User: The target is a PilZ domain-containing protein from Rhizobiaceae, and both chains are numbered sequentially from 1.
Target sequence: MSMLMHVADAKPGQPTTLYKHFYIERPCRILVVGQHLKTKKKYRALLRHISIGGAMLDFSANILLPHHFFLEIEGFREEIGSSLVHRRGTELGLRFNMPLETGFVSRLIRMDFASGAI
Starting nanobody: QVQLVETGGGLVQTGGSLRLSCKASGRTSSISVLGWFRQAPGKERDFVAKIIVRVGFTTYADSVKGRFTISRDNASNMVYLLMNNLKPEDTAVYYCAAQLRPPPGYSPLDQPWYWGQGTQVTVSS

Predicted complex (target, then binder):
Amino acid sequence: MSMLMHVADAKPGQPTTLYKHFYIERPCRILVVGQHLKTKKKYRALLRHISIGGAMLDFSANILLPHHFFLEIEGFREEIGSSLVHRRGTELGLRFNMPLETGFVSRLIRMDFASGAI
Amino acid sequence: QVQLVETGGGLVQTGGSLRLSCKASGRTSSISVLGWFRQAPGKERDFVAKIIVRVGFTTYADSVKGRFTISRDNASNMVYLLMNNLKPEDTAVYYCAAQLRPPPGYSPLDQPWYWGQGTQVTVSS
Repeated sequence: MSMLMHVADAKPGQPTTLYKHFYIERPCRILVVGQHLKTKKKYRALLRHISIGGAMLDFSANILLPHHFFLEIEGFREEIGSSLVHRRGTELGLRFNMPLETGFVSRLIRMDFASGAI
Repeated sequence: QVQLVETGGGLVQTGGSLRLSCKASGRTSSISVLGWFRQAPGKERDFVAKIIVRVGFTTYADSVKGRFTISRDNASNMVYLLMNNLKPEDTAVYYCAAQLRPPPGYSPLDQPWYWGQGTQVTVSS
């Protein structure tokens, strides 16, 4: 199983580091917290692509997303602080506010492979 | 490769319903996404709906959400688009579409779509 090649982040306001990117098909949720922090609204999404620095999702809820929100990946308890990078139709690109640990991403990838047929 | 054949198009009155069908053949085990697009006269081809084959996750364009339903029959390699409450602006050629699972190191965003021949849907006033 070969590792994905790193790609540089070239856009303004993003890290200029190279990250390995992995294809995935895993349910997730976008968590939007109100200004008073009293309720969280959760929206279904599907994680399609992930690195330690960011992710790409299928997201179809008809809402205005704030610039900052959280990502919750099925099977993991972490609420991952995230920033909106772009939204095109059902495509949602996000950047993680803090890079994920490589161990977390490796575990996620192994769980996805274990659940799929070879 | 992958072949896609649409059926079920036709003429229908405003408020009516129609179900499109698409049969996928060829290397169907490599398909990760099945979907529908449409192209009205003089316009670009627009996304309508898609389903992620492995997990059954569906997404819809805002303009059809609540009216259209995509579904799939795994046993027959069929994908369907049930269109309810049709409006004249739904008039278009509807294309069945597929994407294959991306190779390692490639983004799903950059994968090409395989297209069917299209089926005409005309919604009259």
Every structure here, and every effect on binding, is computed by a structure prediction model that scores the interface; none of it is measured.
The first trial is K50A. Is predicted binding gained or reduced with K50A?

Advisor: Reduced, by a large margin, so the starting design remains the running best. K50 sits in CDR2, where it forms a salt bridge with the target's D58 and a hydrogen bond to T90, despite having the like-charged R48 nearby. The model finds no pose for A50 that it trusts, so there are no new contacts to compare. The likely reason is that alanine is short and uncharged, and cannot replace the bridge to D58.

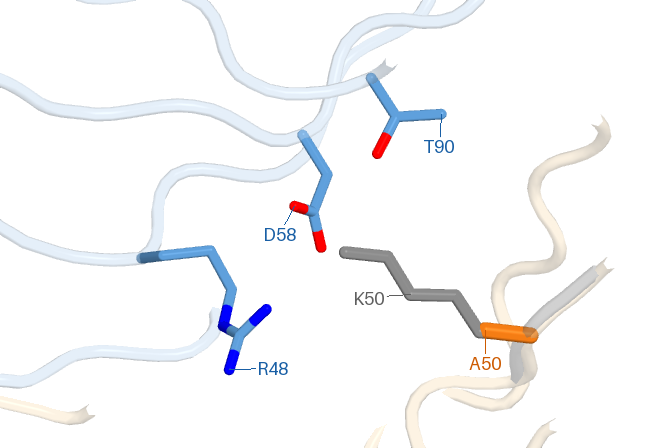
K50A laid onto the earlier design's pose, with the old side chain in gray, the new one in orange and target residues R48, D58 and T90 in blue. Here and below, any dashes link polar atoms that lie close in one sampled model; the text follows the consensus of the predictions, so the two can differ.

User: The next trial pairs R54Y in CDR2 with R101Y in CDR3. Does the pair reduce the binder's predicted affinity for the target?

Advisor: Yes, modelled affinity seems to decrease greatly, and neither edit is kept. R54 forms salt bridges with the target's E25 and D112, and its side chain also hydrogen-bonds to the backbone of E25. R101 lies against Y23 and forms its own salt bridge with E25. The variant's pose is too uncertain to read. Tyrosine carries no positive charge, so losing charge opposite these acids probably hurts, but the trial cannot divide the blame between the two positions.

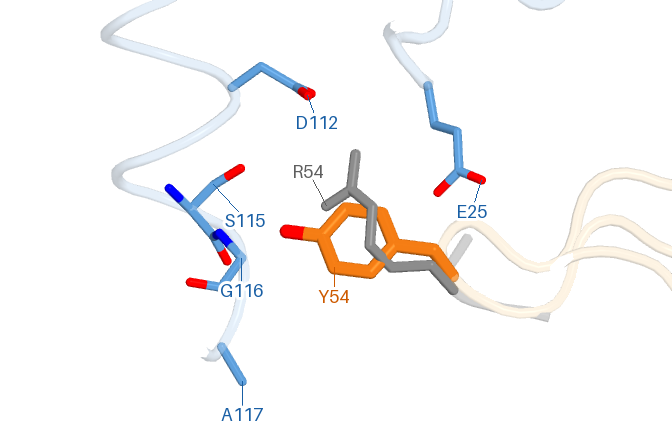
R54Y laid onto the earlier design's pose, near target residues E25, D112, S115, G116 and A117.

User: Back to position 50, this time with K50Y. Does K50Y reduce the binder's predicted affinity for the target?

Advisor: Yes, the model has it reducing affinity, though the drop is less severe than with K50A. The starting design still stands. Y50 gets no reliable pose, so only the old contacts can guide us: the bridge to D58 and the hydrogen bond to T90. Tyrosine brings bulk and a hydroxyl but no positive charge, which probably leaves D58 without its partner.

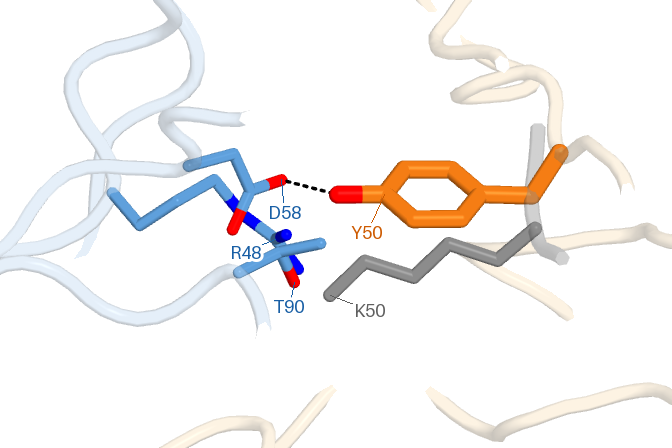
K50Y in close-up, with target residues R48, D58 and T90.

User: Now F57L, also in CDR2. Is predicted binding gained or reduced with F57L?

Advisor: Reduced, and heavily; F57 stays. In the running best, F57 lies against the target's R44, A45, L46 and D58. The model cannot place the leucine variant with confidence. Leucine is still hydrophobic, so greasiness alone does not seem to be enough here. The inference is that this patch needs the larger, flat aromatic ring.

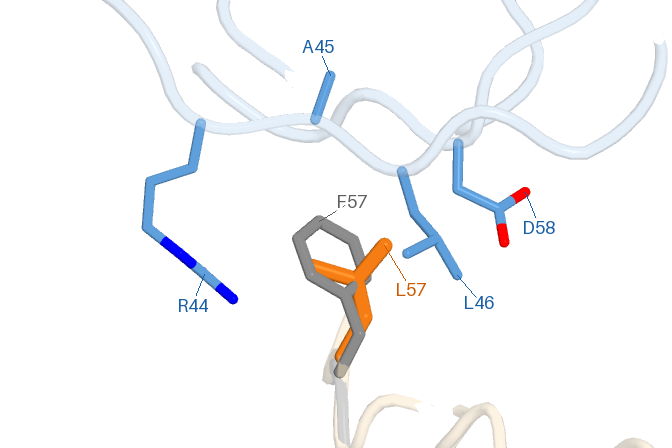
F57L laid onto the earlier design's pose, with target residues R44, A45, L46 and D58.

User: The next trial combines S32N in CDR1 with L109D in CDR3. Does this pair reduce the binder's predicted affinity?

Advisor: Yes, computed affinity seems to decrease by a wide margin, and the running best is unchanged. S32 only grazes the target's Y23 and E25, while L109 rests against M56 and E91. No dependable pose emerges for the double variant. D109 would put a negative charge near the negative E91, which is a plausible cause, but S32N was changed at the same time and its share is unknown.

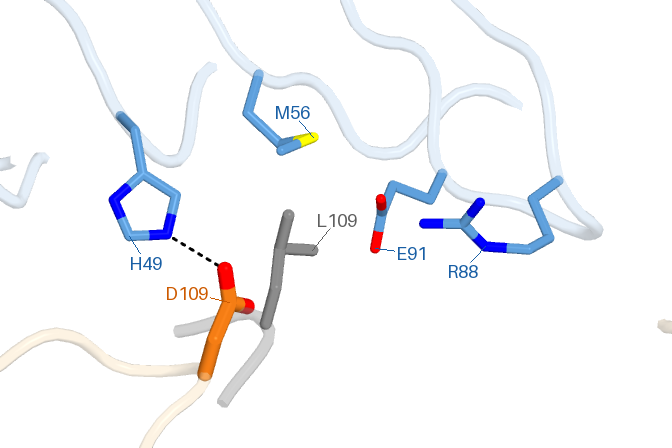
L109D in close-up, with target residues H49, M56, R88 and E91.

User: Next come R54T in CDR2 and P104H in CDR3, made together. Do they reduce the binder's predicted affinity for the target?

Advisor: Yes, the model says they reduce it clearly, and both are dropped. R54 holds E25 and D112 through salt bridges, whereas P104 has only a glancing contact with the target's S2. The new pose is not trustworthy. Threonine is shorter than arginine and uncharged, so it probably cannot stand in for those bridges. P104H cannot be ruled out as a contributor.

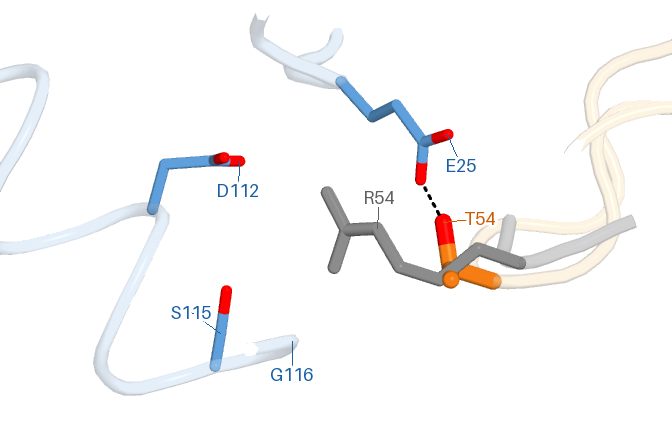
R54T in close-up, with target residues E25, D112, S115 and G116.

User: Another pair: K50D in CDR2 with P102F in CDR3. Is predicted binding gained or reduced with these edits?

Advisor: Reduced, by a large amount, so the starting design holds its place. K50's bridge to D58 is at stake again, along with P102's contact with the target's Y23. The model offers no pose worth interpreting. Aspartate reverses the charge at position 50 and would probably repel D58, but P102F came along with it, so its effect remains unseparated.

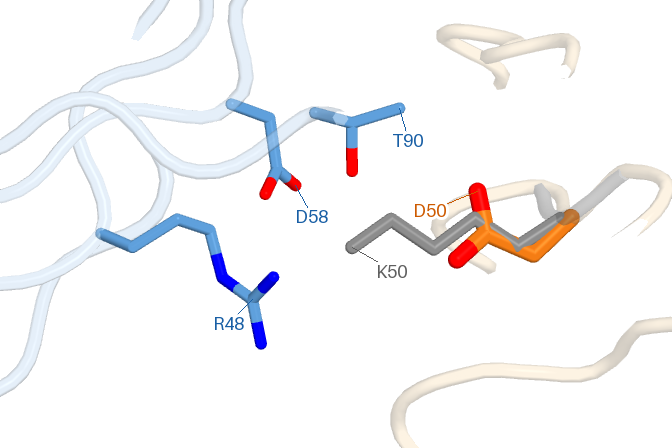
K50D laid onto the earlier design's pose, with target residues R48, D58 and T90.

User: Now a single CDR2 edit, I52Y. Does I52Y reduce the binder's predicted affinity for the target?

Advisor: No, modelled affinity seems to increase clearly, and I52Y is carried forward in the new running best. I52 touches the target's E25 and L46. Y52 keeps both contacts, extends to R48 and D58, and hydrogen-bonds to each of those. Nearby, K50 gains a salt bridge with E91, while F57 gives up R44 for F59. Tyrosine probably suits this spot because its ring can cover L46 while its hydroxyl serves the polar neighbors.

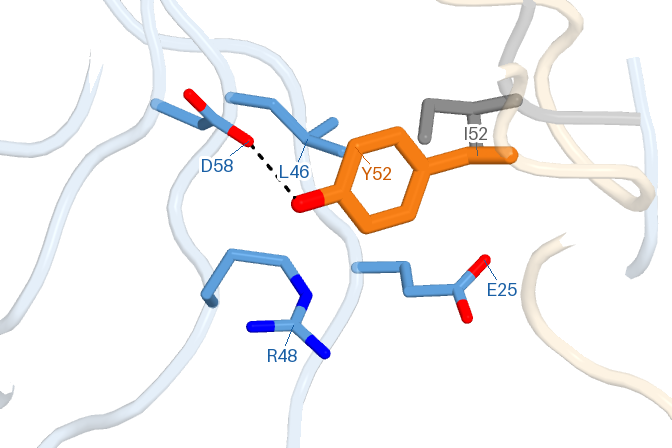
I52Y in close-up, with target residues E25, L46, R48 and D58.

User: Building on that, the next trial makes Y52E and R54W together. Do they reduce the binder's predicted affinity?

Advisor: Yes, they are predicted to reduce it severely, and Y52 and R54 both stay. Y52 spans E25, L46, R48 and D58, and R54 lies against G116 in this model. The double variant has no believable pose. Glutamate loses the aromatic ring and adds negative charge near E25 and D58, which probably costs binding, though R54W may be equally to blame.

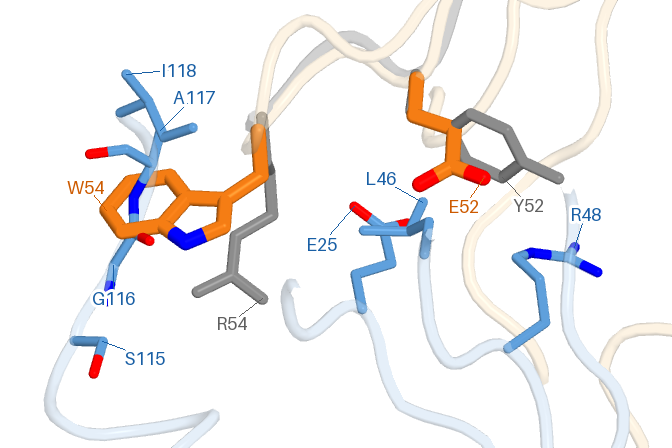
Y52E and R54W laid onto the earlier design's pose, with target residues E25, L46, R48, S115, G116, A117 and I118.

User: Next, K50N and T59A, both in CDR2. Is predicted binding gained or reduced with this pair?

Advisor: Reduced, again by a large margin, and the running best keeps K50 and T59. K50 now bridges both D58 and E91, and T59 rests on D58, F59, S60 and T90. The prediction gives no firm placement for the variant. Asparagine lacks the charge for those bridges and alanine lacks threonine's hydroxyl; either loss could matter, and this trial does not separate them.

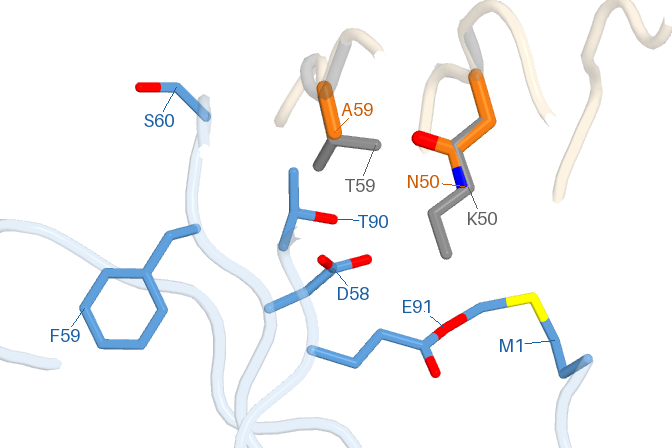
K50N and T59A laid onto the earlier design's pose, with target residues M1, D58, F59, S60, T90 and E91.

User: The next pair is F57I in CDR2 and P102K in CDR3. Does it reduce the binder's predicted affinity for the target?

Advisor: Yes, expected affinity seems to fall sharply, and neither edit is adopted. F57 now covers A45, L46, D58, F59 and S60, while P102 touches Y23. No settled pose is available for the variant. Isoleucine, like leucine before it, is hydrophobic but has no aromatic ring, which fits the earlier result at position 57. P102K may also contribute.

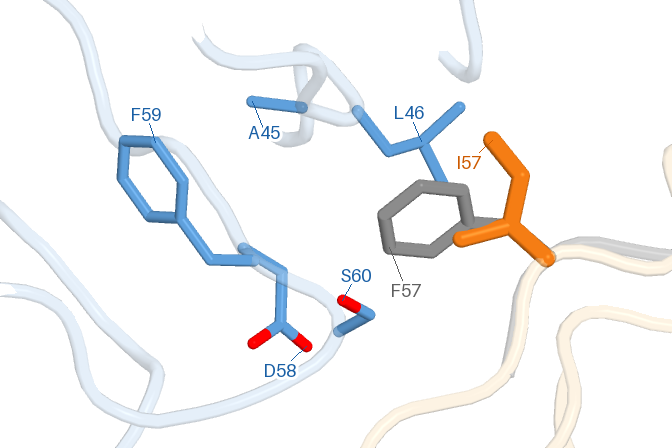
F57I laid onto the earlier design's pose, with target residues A45, L46, D58, F59 and S60.

User: Now position 59 alone, with T59S. Does T59S reduce the binder's predicted affinity?

Advisor: No, the model has it raising affinity clearly, so T59S joins I52Y in the running best. T59 makes only packing contacts. S59 still rests on S60 and T90, and its side chain now hydrogen-bonds to D58 and to the backbone of F59. K65 also gains a hydrogen bond to S60, while D62 loses its contact with N62. Serine keeps the hydroxyl in a smaller side chain, which probably fits better here.

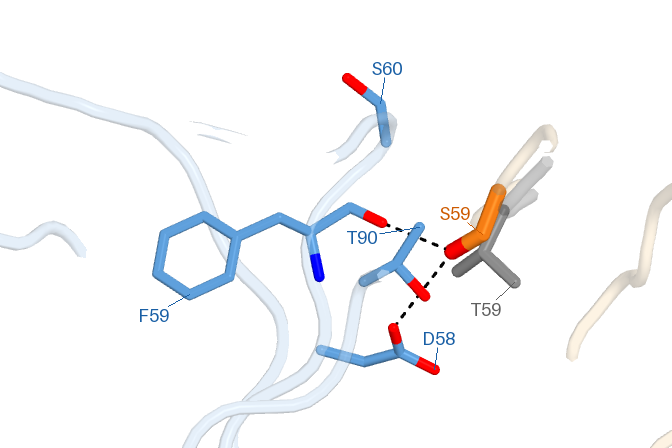
T59S in close-up, with target residues D58, F59, S60 and T90.

User: With S59 in place, the next trial is R54I plus S59A. Is predicted binding gained or reduced?

Advisor: Reduced, by a wide margin; R54 and S59 remain. This time there is a pose to read, and it has shifted. I54 has no lasting contact with the target, so the bridges to E25 and D112 are gone. A59 merely grazes S60 and T90, without the hydrogen bonds. K50 also loses its bridge to E91. Both edits remove polar groups that were in use, so the loss probably reflects that, in unknown proportions.

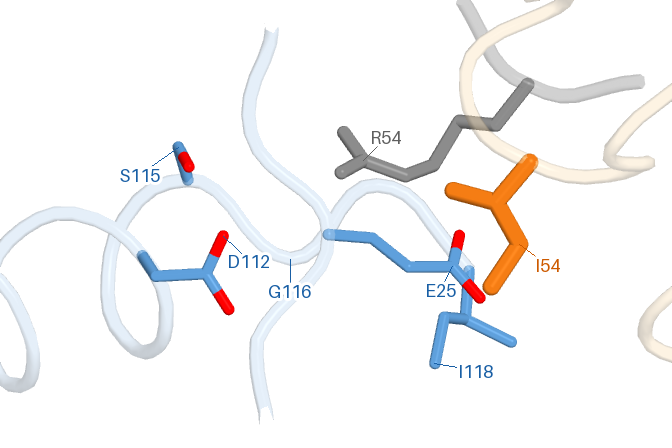
R54I in close-up, with target residues E25, D112, S115, G116 and I118.

User: Moving to CDR3, P104D and G105T are made together. Do they reduce the binder's predicted affinity for the target?

Advisor: No, computed affinity seems to increase clearly, and both edits are carried forward. Neither P104 nor G105 has a steady contact beforehand, and D104 still has none. T105 rests on the target's F22, and its backbone hydrogen-bonds to K20. In exchange, P108 loses Y23 and H49. The new contacts belong to T105, whose side chain gives F22 something to touch where glycine had none, but the trial does not isolate its effect from that of P104D.

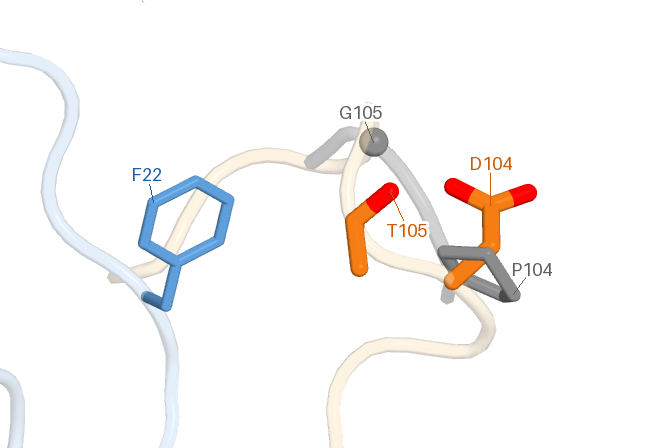
P104D and G105T, with the old binder laid onto the new pose, near target residue F22.

User: R54 has only been changed alongside other residues so far. Does R54N, on its own, reduce the binder's predicted affinity?

Advisor: Yes, it is predicted to reduce it greatly, so R54 stays. R54 bridges E25 and D112, hydrogen-bonds to the backbone of E25 and lies against G116. N54 only brushes E25. The pose shifts, K50 loses E91, and F57 loses F59 and S60. Asparagine is polar but short and uncharged, so polarity alone probably cannot do this job.

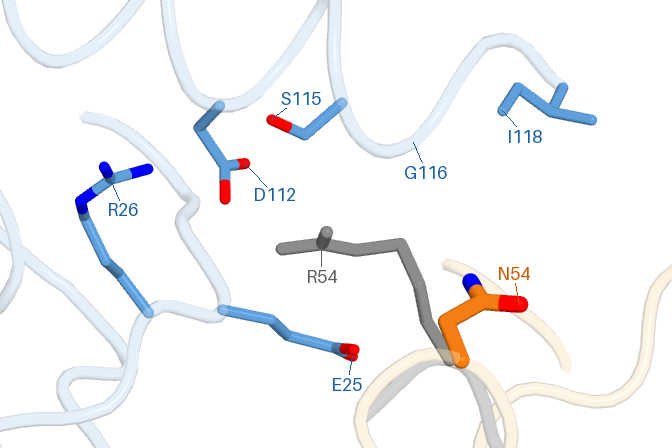
R54N in close-up, with target residues E25, R26, D112, S115, G116 and I118.

User: K50N also gets a trial by itself. Is predicted binding gained or reduced with K50N?

Advisor: Reduced, plainly though not drastically, and K50 is retained. N50 still hydrogen-bonds to D58, but the salt bridges with D58 and E91 are gone. The pose moves: S32 gains a hydrogen bond to Y23 and F47 touches T90, while F57 loses F59 and S60. The missing positive charge is the likeliest cause, since a hydrogen bond to D58 does not make up for it.

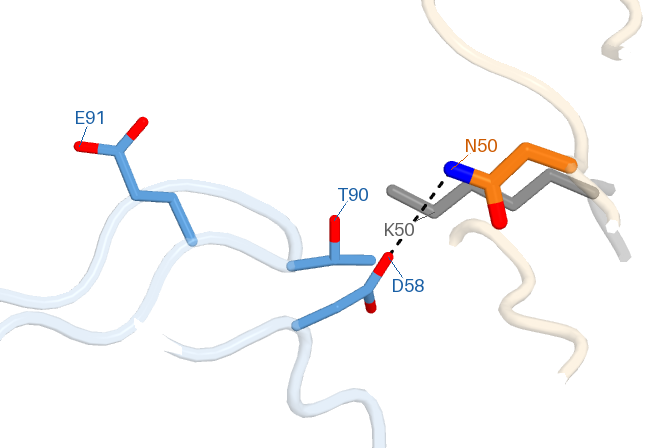
K50N in close-up, with target residues D58, T90 and E91.

User: Position 59 again, now with S59Y. Does S59Y reduce the binder's predicted affinity for the target?

Advisor: Yes, modelled affinity seems to drop steeply, and S59 stays. Y59 actually touches more of the target: it rests on D58, F59, S60 and T90, and its side chain hydrogen-bonds to the backbones of L46 and D58. Yet the pose shifts, K50 loses E91, and F57 loses D58 and F59. Tyrosine is probably too large here, gaining contacts of its own at its neighbors' expense.

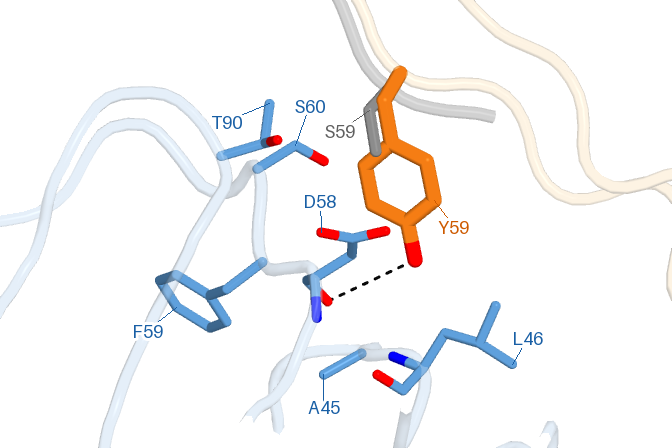
S59Y in close-up, with target residues A45, L46, D58, F59, S60 and T90.

User: The last trial goes the other way in size, with S59G. Does S59G reduce the binder's predicted affinity?

Advisor: Yes, the prediction is that it reduces it, clearly but less than S59Y does. S59 hydrogen-bonds to the backbone of F59 and rests on S60 and T90; G59 only skims F59 and S60. Glycine has no side chain to offer a hydroxyl, which probably explains the loss.

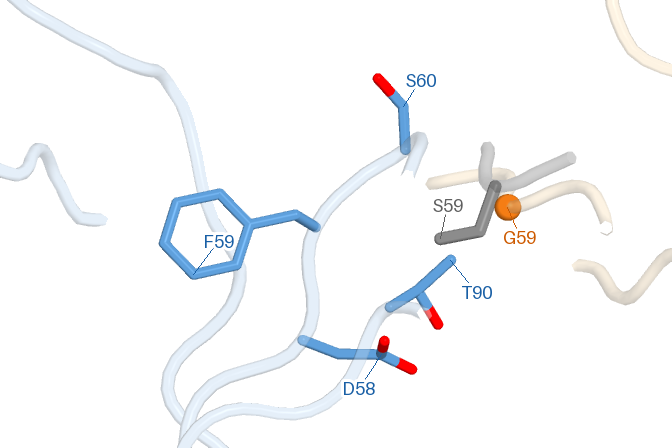
S59G in close-up, with target residues D58, F59, S60 and T90.

User: Which design is best overall, and what does this target want from a binder?

Advisor: The overall best carries I52Y, T59S, P104D and G105T, and its predicted binding is far stronger than the starting design's.
Final nanobody: QVQLVETGGGLVQTGGSLRLSCKASGRTSSISVLGWFRQAPGKERDFVAKIYVRVGFTSYADSVKGRFTISRDNASNMVYLLMNNLKPEDTAVYYCAAQLRPPDTYSPLDQPWYWGQGTQVTVSS

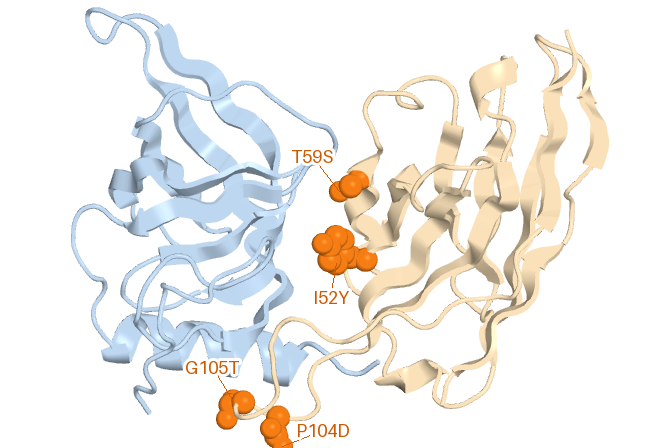
The whole final complex, with the target in pale blue, the binder in pale orange and the side chains that differ from the start as orange spheres.

The predictions favor a CDR2 that matches charge, aromatic surface and size to the target. Position 50 wants a long, positive side chain facing D58 and E91: alanine, tyrosine and asparagine each lose on their own, and aspartate loses in a pair. Position 54 wants arginine, facing E25 and D112. Asparagine alone is enough to cause a large predicted loss, and the paired edits to tyrosine, threonine, tryptophan and isoleucine agree without proving the point separately.

Position 52 favors tyrosine over isoleucine, covering L46 while hydrogen-bonding to R48 and D58; glutamate there looks unwise, though it was tried only with R54W. Position 57 wants phenylalanine against A45, L46 and F59, since leucine fails alone and isoleucine fails in a pair. Position 59 wants something small with a hydroxyl. Serine beats threonine, while glycine gives up too much and tyrosine disturbs its neighbors.

CDR3 is less settled. T105 beside F22 and K20 looks useful, but its gain is shared with P104D. A negative charge at position 109, near E91, is best avoided, although that evidence also comes from a pair. R101 and P102 both touch Y23 and were never tested alone, so keeping them is the cautious choice.